Substitutions in a minibinder against 7,8-dihydroneopterin aldolase

The target is 7,8-dihydroneopterin aldolase from Kordiimonadaceae.

Target sequence: MADDDLNRATIVPLPARPGLRRVFVRNYTAQARIGVWDHEKQAPQPVRISVDLSVLENGPHHGDELDGVVCYQDVVDTIDFILAGGHIQLVETLAERIAEQTLCDRRVVSVRVMVEKTTAVDGADSVGVEIERHRRA

Starting minibinder: QLEDDLPPLNDAENRAFLRLALAVFRRVKARLKAYARENGLSRAEVRRALRAFRDAMARIYKRLRRQ

Computed backbone of the complex, before any changes:
Amino acid sequence: MADDDLNRATIVPLPARPGLRRVFVRNYTAQARIGVWDHEKQAPQPVRISVDLSVLENGPHHGDELDGVVCYQDVVDTIDFILAGGHIQLVETLAERIAEQTLCDRRVVSVRVMVEKTTAVDGADSVGVEIERHRRA
Amino acid sequence: QLEDDLPPLNDAENRAFLRLALAVFRRVKARLKAYARENGLSRAEVRRALRAFRDAMARIYKRLRRQ
Repeated sequence: MADDDLNRATIVPLPARPGLRRVFVRNYTAQARIGVWDHEKQAPQPVRISVDLSVLENGPHHGDELDGVVCYQDVVDTIDFILAGGHIQLVETLAERIAEQTLCDRRVVSVRVMVEKTTAVDGADSVGVEIERHRRA
Repeated sequence: QLEDDLPPLNDAENRAFLRLALAVFRRVKARLKAYARENGLSRAEVRRALRAFRDAMARIYKRLRRQ
């Protein structure tokens, strides 16, 4: 076996890996016009949205004045703007739009989005989808 | 009235408009926060102004999406 491969790696210090910062919004509640059923099209319903981003840590920032810092308020603004755009039929569509817009910032490496309807199924705490999307290298 | 005559945006146009609108909103937000720090506006005042701006942009987006 392979102890030749391991041997060369064990004595050379590995370089520090660039870090990832986690940016997240958990359980953001909003009223959404969402769903395919007739009663869903007539009134908004509560949704619960969670978004987790992995963002490249910048190297030495010269203080905190860097442009385009991804922050959790930007994620909330994205959600609110998408929801203000009218009726959406599928929770999958809402999740995809959130993911797509957050990945427009090239520092965002990946995003996980969960969208839950909290009143759609009696007996269930929630139903919904979770998606994960990665920036291509 | 004029908006009623325009065809709805297709999916690619909707995504492009949303991307642009969010970019503009973020830039306005940054400038307003800087202005507020220089001029002593409260967080509540800043929040109110940003909400009004977002709502105006969302009304335009909704009209352009018309389904």

Every structure and every change in binding described here is a prediction, not a measurement.

1. Is binding to the target diminished in the L18F variant? Prediction: yes, diminished. In the starting design, Leu18 on the binder's first helix nestles against the target's Phe81, Ile82 and Gln101. With phenylalanine there, no reliable bound arrangement emerges. Both side chains are hydrophobic, so the likely trouble is the ring's size and rigidity. The parent sequence, meaning the best design so far, stays as it is.

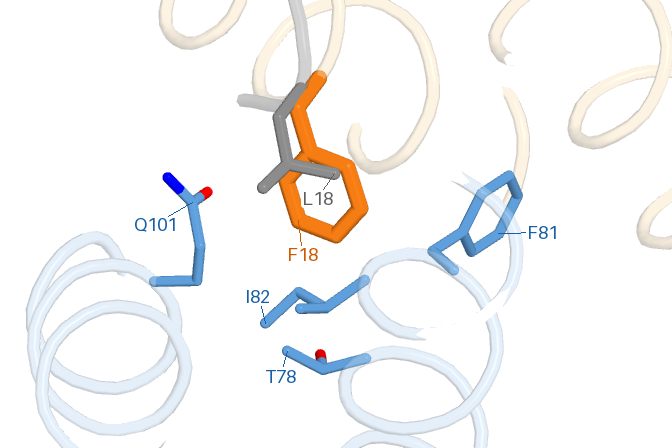
L18F, with the old side chain in gray, the new one in orange, and target residues Thr78, Phe81, Ile82 and Gln101 in blue. Throughout, dashed lines are the polar contacts of just the one model drawn; the description keeps to bonds found in a majority of the models.

2. Does R15Y compromise recognition of the target? Prediction: no, recognition is essentially unaffected. Arg15, on the binder's first helix, forms a salt bridge with target Glu100. Tyrosine instead lies against target Arg97 and Glu100 and hydrogen-bonds to Glu100 and Gln101. Other contacts come and go across the interface, and the exchange appears to break even. The substitution is not kept.

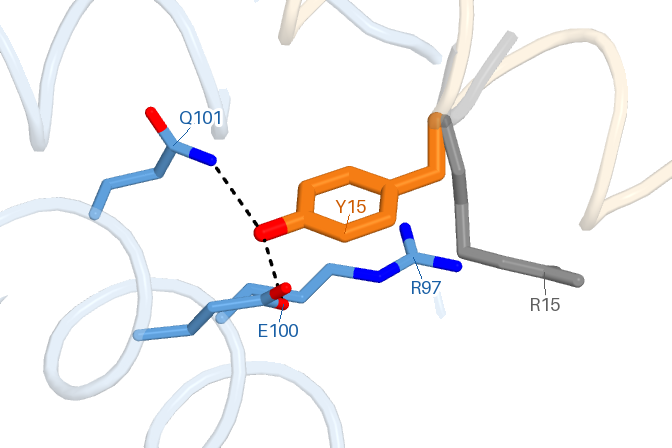
R15Y beside target Arg97, Glu100 and Gln101, with the old binder laid onto the new pose.

3. What does R15Y+L22E+A58L+R65A do to affinity for the target? Prediction: it lowers it. The variant cannot be placed with confidence, so only the old contacts offer clues. Binder Leu22 sits against target Thr78, Phe81 and Gln101, where a charged glutamate is plausibly unwelcome. Alanine also cannot make the side-chain hydrogen bond from binder Arg65 to the backbone of target Gly85. No single substitution can be blamed, and all four are dropped.

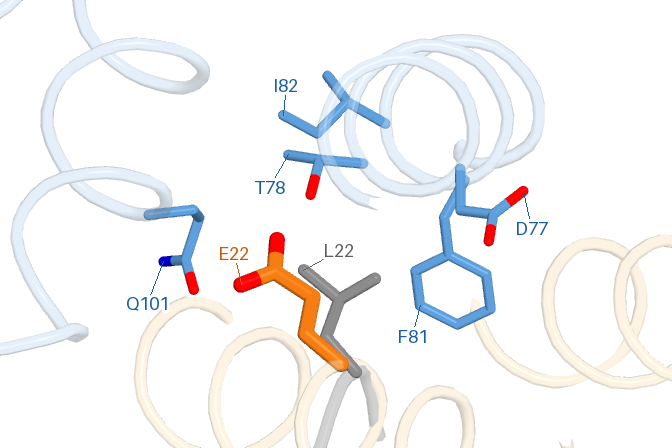
L22E among target Thr78, Phe81 and Gln101, with the variant laid onto the earlier design's pose.

4. Does L22F+R54E hurt or help binding to the target? Prediction: it hurts. No dependable complex is found. Phenylalanine may crowd the spot that binder Leu22 fills beside target Phe81. On the binder's second helix, Arg54 touches that same ring and forms a salt bridge with target Asp80, so glutamate could turn attraction into repulsion. The parent sequence stands.

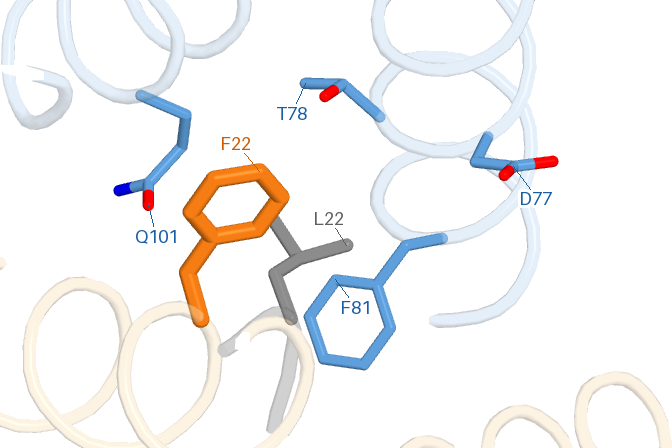
L22F with target Asp77, Thr78, Phe81 and Gln101.

5. True or false: R15K+F25Y+K29D+A58V would cost the binder some of its binding? Prediction: true, binding is weakened. In the parent sequence, Arg15 pairs with target Glu100, Phe25 rests on target Asp77, Lys29 bridges target Asp74 and Asp77, and Ala58 meets target Phe81. Putting a third aspartate beside that acidic pair looks costly, but with four substitutions and no trustworthy structure, this is only a suspicion. None is carried forward.

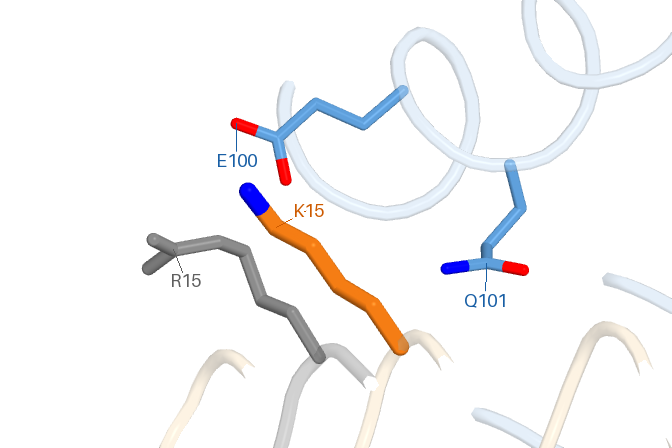
R15K near target Glu100 and Gln101.

6. What is the verdict on R26F: tighter, looser or the same binding? Prediction: tighter. Arg26, on the binder's first helix, hydrogen-bonds to target Thr78. Phenylalanine gives up that bond and lies against target Asp74 and Asp77, while binder Ala58 loses touch with target Phe81. Charge alone would favor arginine near two aspartates, so perhaps the flat ring simply fits this surface better. R26F enters the parent sequence.

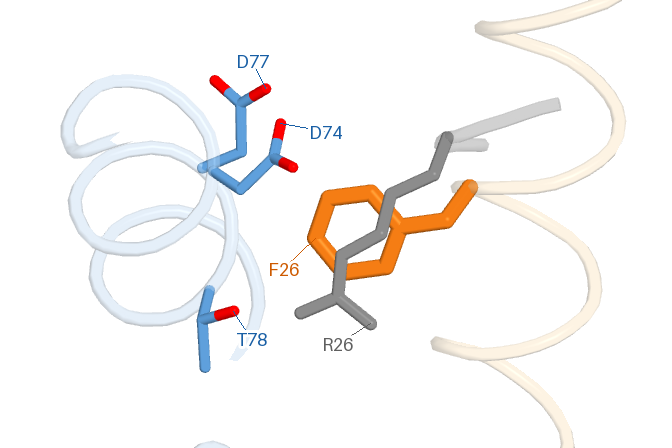
R26F alongside target Asp74, Asp77 and Thr78.

7. Is binding to the target diminished in the R19K variant? Prediction: no, it is about the same. Arg19 on the binder's first helix touches target Cys104, and lysine does likewise. One long, positive side chain seems to serve as well as the other. The parent sequence retains arginine.

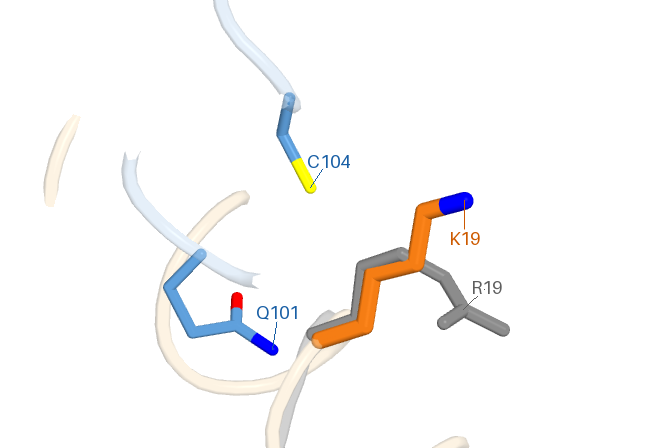
R19K next to target Gln101 and Cys104.

8. Does K29M+M57L+A58Y+R65T compromise recognition of the target? Prediction: yes, severely. Methionine cannot form binder Lys29's salt bridges with target Asp74 and Asp77, and threonine is probably too short to copy binder Arg65's hydrogen bonds to the backbone of target Gly85 and His87. Binder Met57 and Ala58, which meet target Phe81 and Ala84 respectively, change shape too. The variant's placement is uncertain and the causes cannot be separated. It is set aside.

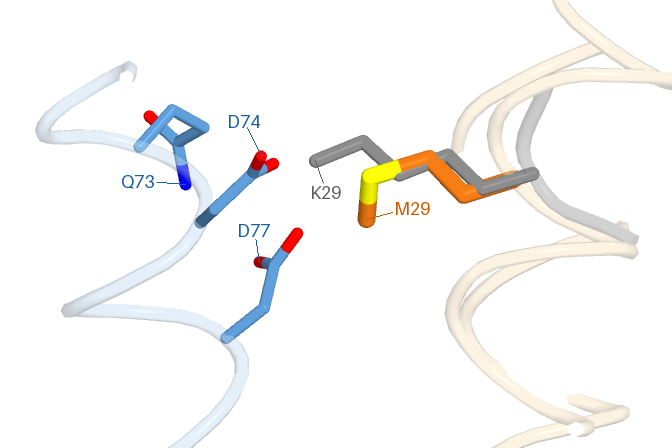
K29M near target Gln73, Asp74 and Asp77, with the variant laid onto the earlier design's pose.

9. What does L18Y+Y61R do to affinity for the target? Prediction: it lowers it sharply. No convincing complex results. Replacing binder Leu18 again puts a ring beside target Phe81 and Ile82, and it may fit as poorly as phenylalanine seems to. Binder Tyr61 covers target Gly85, and arginine exchanges that aromatic face for a flexible, charged chain. Neither substitution is kept.

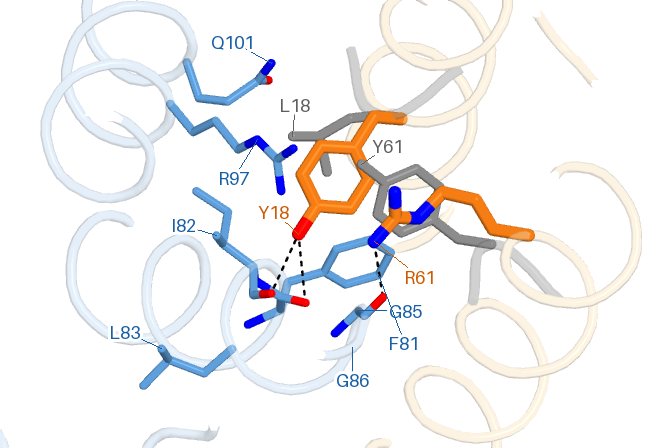
L18Y+Y61R with target residues including Phe81, Ile82, Gly85 and Arg97.

10. Does F26N+M57F hurt or help binding to the target? Prediction: it hurts. Binder Asn26 gives up the ring's contacts with target Asp74 and Asp77 and only grazes Gln101. Binder Phe57 keeps methionine's contact with target Phe81 and adds Gly85. Binder Phe25 and Phe53 also reach Phe81, but binder Leu18 comes away from target Phe81, Ile82 and Gln101. The new packing apparently fails to repay the losses, and the pair is dropped.

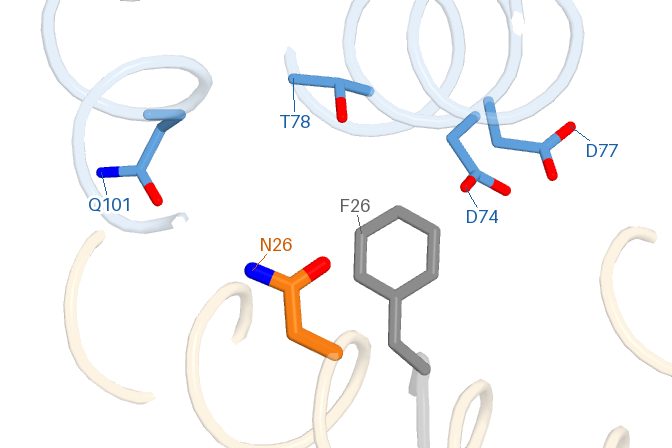
F26N with target Asp74, Asp77, Thr78 and Gln101.

11. True or false: A21G would cost the binder some of its binding? Prediction: false; it gains binding. Ala21, on the binder's first helix, touches target Phe81. Glycine hardly reaches that ring, but binder Phe25 now settles against it. Although glycine usually destabilizes a helix, removing a methyl group here may let the larger neighbors fit better. A21G joins the parent sequence.

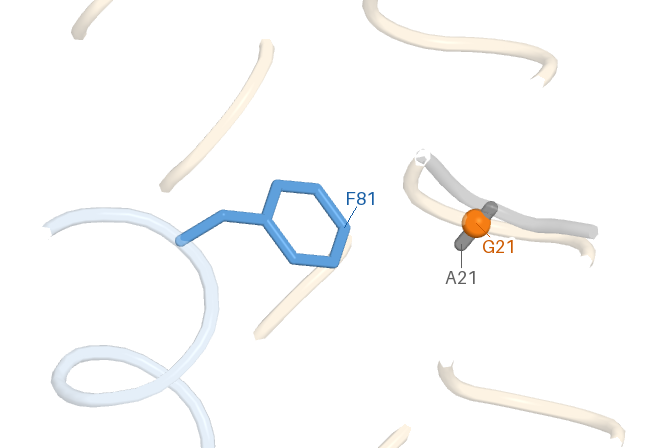
A21G facing target Phe81.

12. What is the verdict on L22F+A58S: tighter, looser or the same binding? Prediction: much looser. The binder has no well-defined position on the target. As in the earlier variant containing L22F, the ring may be too bulky for leucine's place among target Thr78, Phe81 and Gln101. Serine also adds a polar group where binder Ala58 meets target Ala84, so the blame may be shared. The parent sequence is unchanged.

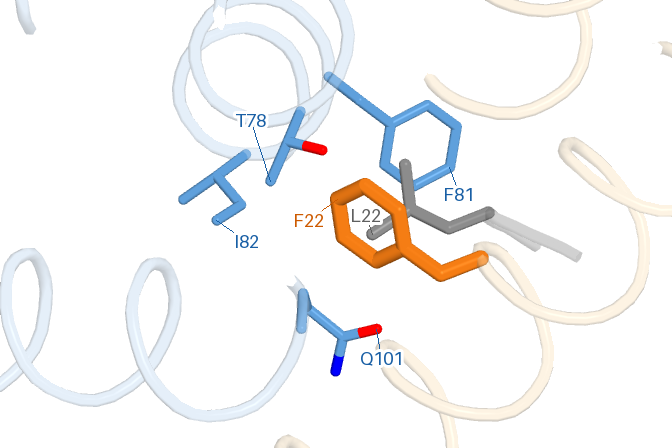
L22F amid target Thr78, Phe81, Ile82 and Gln101.

13. Is binding to the target diminished in the R54E variant? Prediction: yes, greatly diminished. In the parent sequence, Arg54 stretches across target Asp80, Phe81 and Ala84, whereas the variant yields no credible complex. This time the substitution stands alone, so the loss belongs to it. The likely reasons are repulsion from Asp80 and a shorter side chain with less surface to bury. Arginine stays.

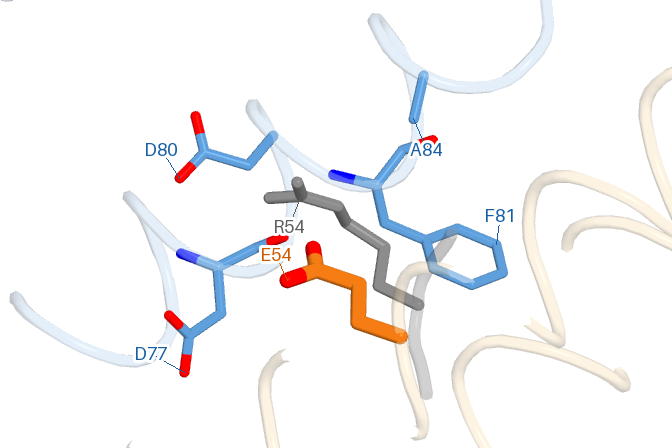
R54E opposite target Asp77, Asp80, Phe81 and Ala84.

14. Does A58G+Y61W compromise recognition of the target? Prediction: no, recognition improves. On the binder's second helix, Ala58 rests on target Ala84, while glycine only brushes Ala84 and Gly85. Binder Trp61 covers target Gly85 as tyrosine does. Binder Gln67 newly meets the target's loop at Gly86 and His87, hydrogen-bonding to the His87 backbone. The smaller and larger residues may together seat this end of the binder better, and both are carried forward.

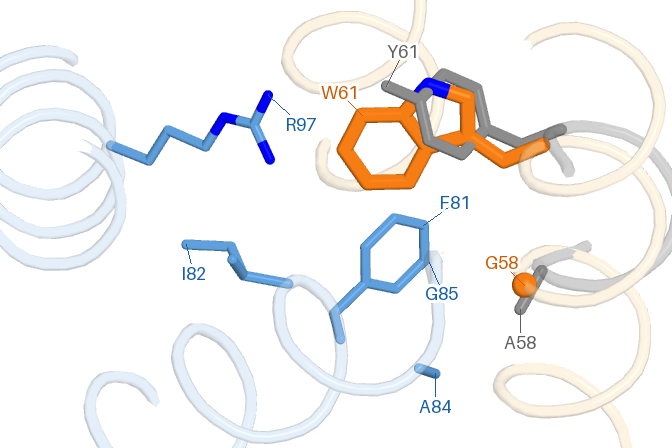
A58G+Y61W with target Phe81, Ile82, Ala84, Gly85 and Arg97.

15. What does N14D+R31L+K33F+R59E do to affinity for the target? Prediction: it raises it. Binder Asn14 has no lasting contact, but aspartate forms a salt bridge with target Arg97. Binder positions 31 and 33 make no stable contact before or after, and position 59 loses a faint touch on target Ala84. Elsewhere, binder Arg47 gains a salt bridge with target Asp77, and binder Trp61 reaches target Phe81 and Ile82. Asp14 offers the most direct explanation, though it is not tested alone. All four enter the parent sequence.

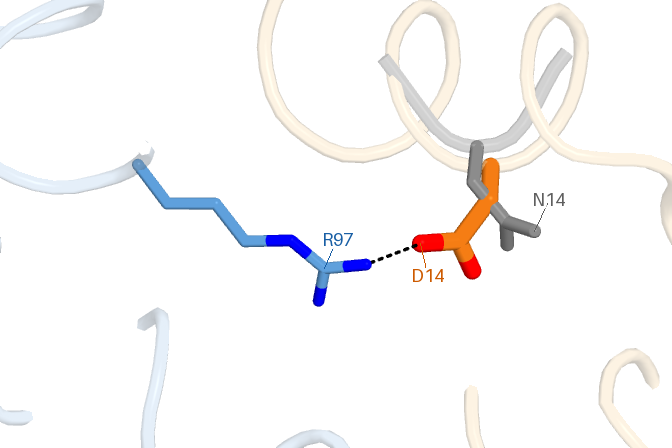
N14D beside target Arg97.

16. Does F26R+E45A+G58A+K62R hurt or help binding to the target? Prediction: it hurts badly. Binder Arg26 trades the ring's packing on target Asp74 and Asp77 for the old hydrogen bond to Thr78, and binder Ala58 returns to target Ala84. Binder Arg62 keeps lysine's contacts with target Gly85 and Gly86 and adds a hydrogen bond to the Ala84 backbone, while binder position 45 stays off the interface. However, binder Phe25, Arg47 and Arg54 lose their holds on target Phe81, Asp77 and Ala84, respectively. Undoing R26F probably contributes, and the variant is discarded.

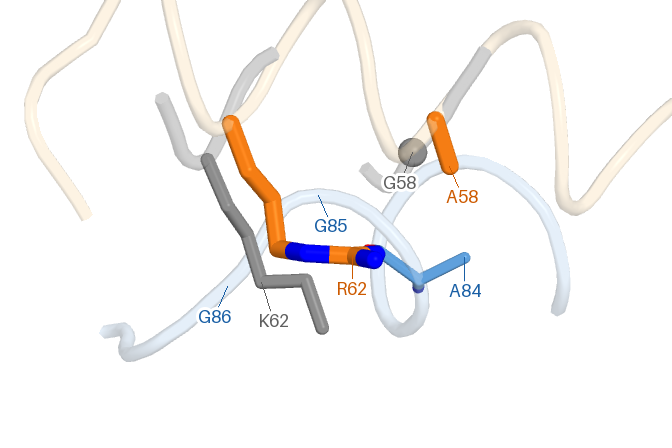
G58A+K62R near target Ala84, Gly85 and Gly86.

17. True or false: D14A+F26K+M57Y+R65L would cost the binder some of its binding? Prediction: true, much of it is lost. Binder Ala14, Lys26 and Leu65 make no stable contacts, forfeiting, respectively, the salt bridge to target Arg97, the packing on Asp74 and Asp77, and the backbone hydrogen bonds to Gly85 and His87. Binder Tyr57 still meets target Phe81, but binder Trp61 leaves Phe81 and Ile82. New contacts from binder Arg19 to target Cys104 and binder Phe53 to target Phe81 apparently cannot compensate. The parent sequence stands.

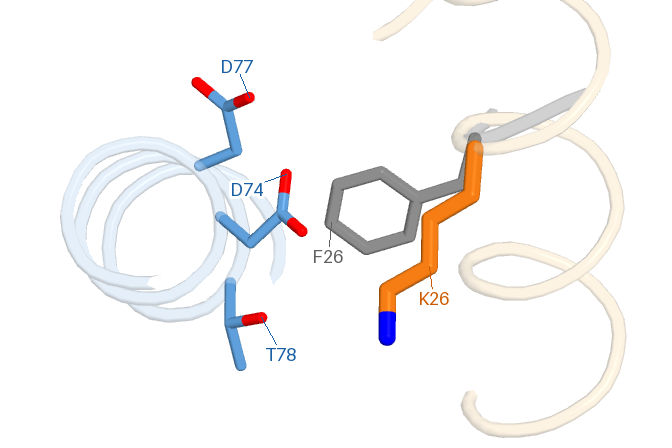
F26K with target Asp74, Asp77 and Thr78.

18. What is the verdict on L22A+R47Q: tighter, looser or the same binding? Prediction: looser. Binder Ala22 still touches target Phe81 and Gln101 but lacks leucine's reach to Thr78, and binder Leu18 slips off Gln101. On the binder's second helix, Gln47 loses arginine's contact with target Gln73 and its salt bridge to Asp77. Thinner packing, the missing charge pair or both could be responsible. Neither substitution is kept.

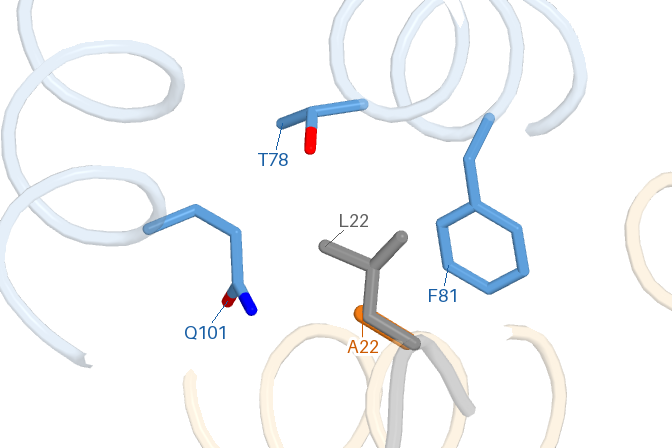
L22A against target Thr78, Phe81 and Gln101.

The best design is variant 15, which carries N14D+A21G+R26F+R31L+K33F+A58G+R59E+Y61W relative to the start. It is predicted to bind far better than the starting minibinder, and its interface is modelled with confidence.

Final sequence: QLEDDLPPLNDAEDRAFLRLGLAVFFRVKALLFAYARENGLSRAEVRRALRAFRDAMGEIWKRLRRQ

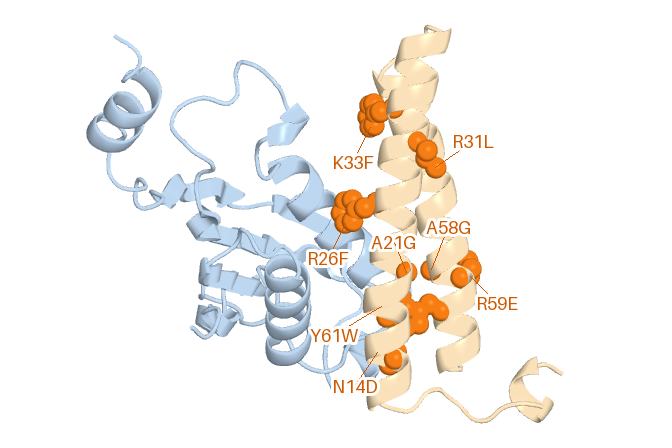
The whole final complex, with the target in pale blue, the binder in pale orange and the side chains that differ from the start as orange spheres.

What does this target want from a binder? The predictions favor a close hydrophobic fit around target Phe81, supplied by binder Leu18, Leu22, Phe25, Met57 and Trp61. Size seems to matter: leucine is preferred at binder positions 18 and 22, and glycine beats alanine at 21. Binder Gly58 and Trp61 are favored as a pair, and phenylalanine at binder position 26 does better than arginine despite lying on target Asp74 and Asp77.

Around that core, the favored design matches charges. Binder Lys29, Arg47 and Arg54 meet the target's acidic run of Asp74, Asp77 and Asp80, while binder Asp14 and Arg15 pair with target Arg97 and Glu100. At the target's Gly85 to His87 loop, binder Lys62 adds packing, and the long polar side chains of binder Arg65 and Gln67 hydrogen-bond to the backbone.

The predictions argue most directly against phenylalanine at binder position 18 and glutamate at 54. With less certainty, because these substitutions come only in combinations, they also favor avoiding tyrosine at 18, a bulky, tiny or acidic residue at 22, and the loss of the binder's positive side chains at 29, 47 and 65.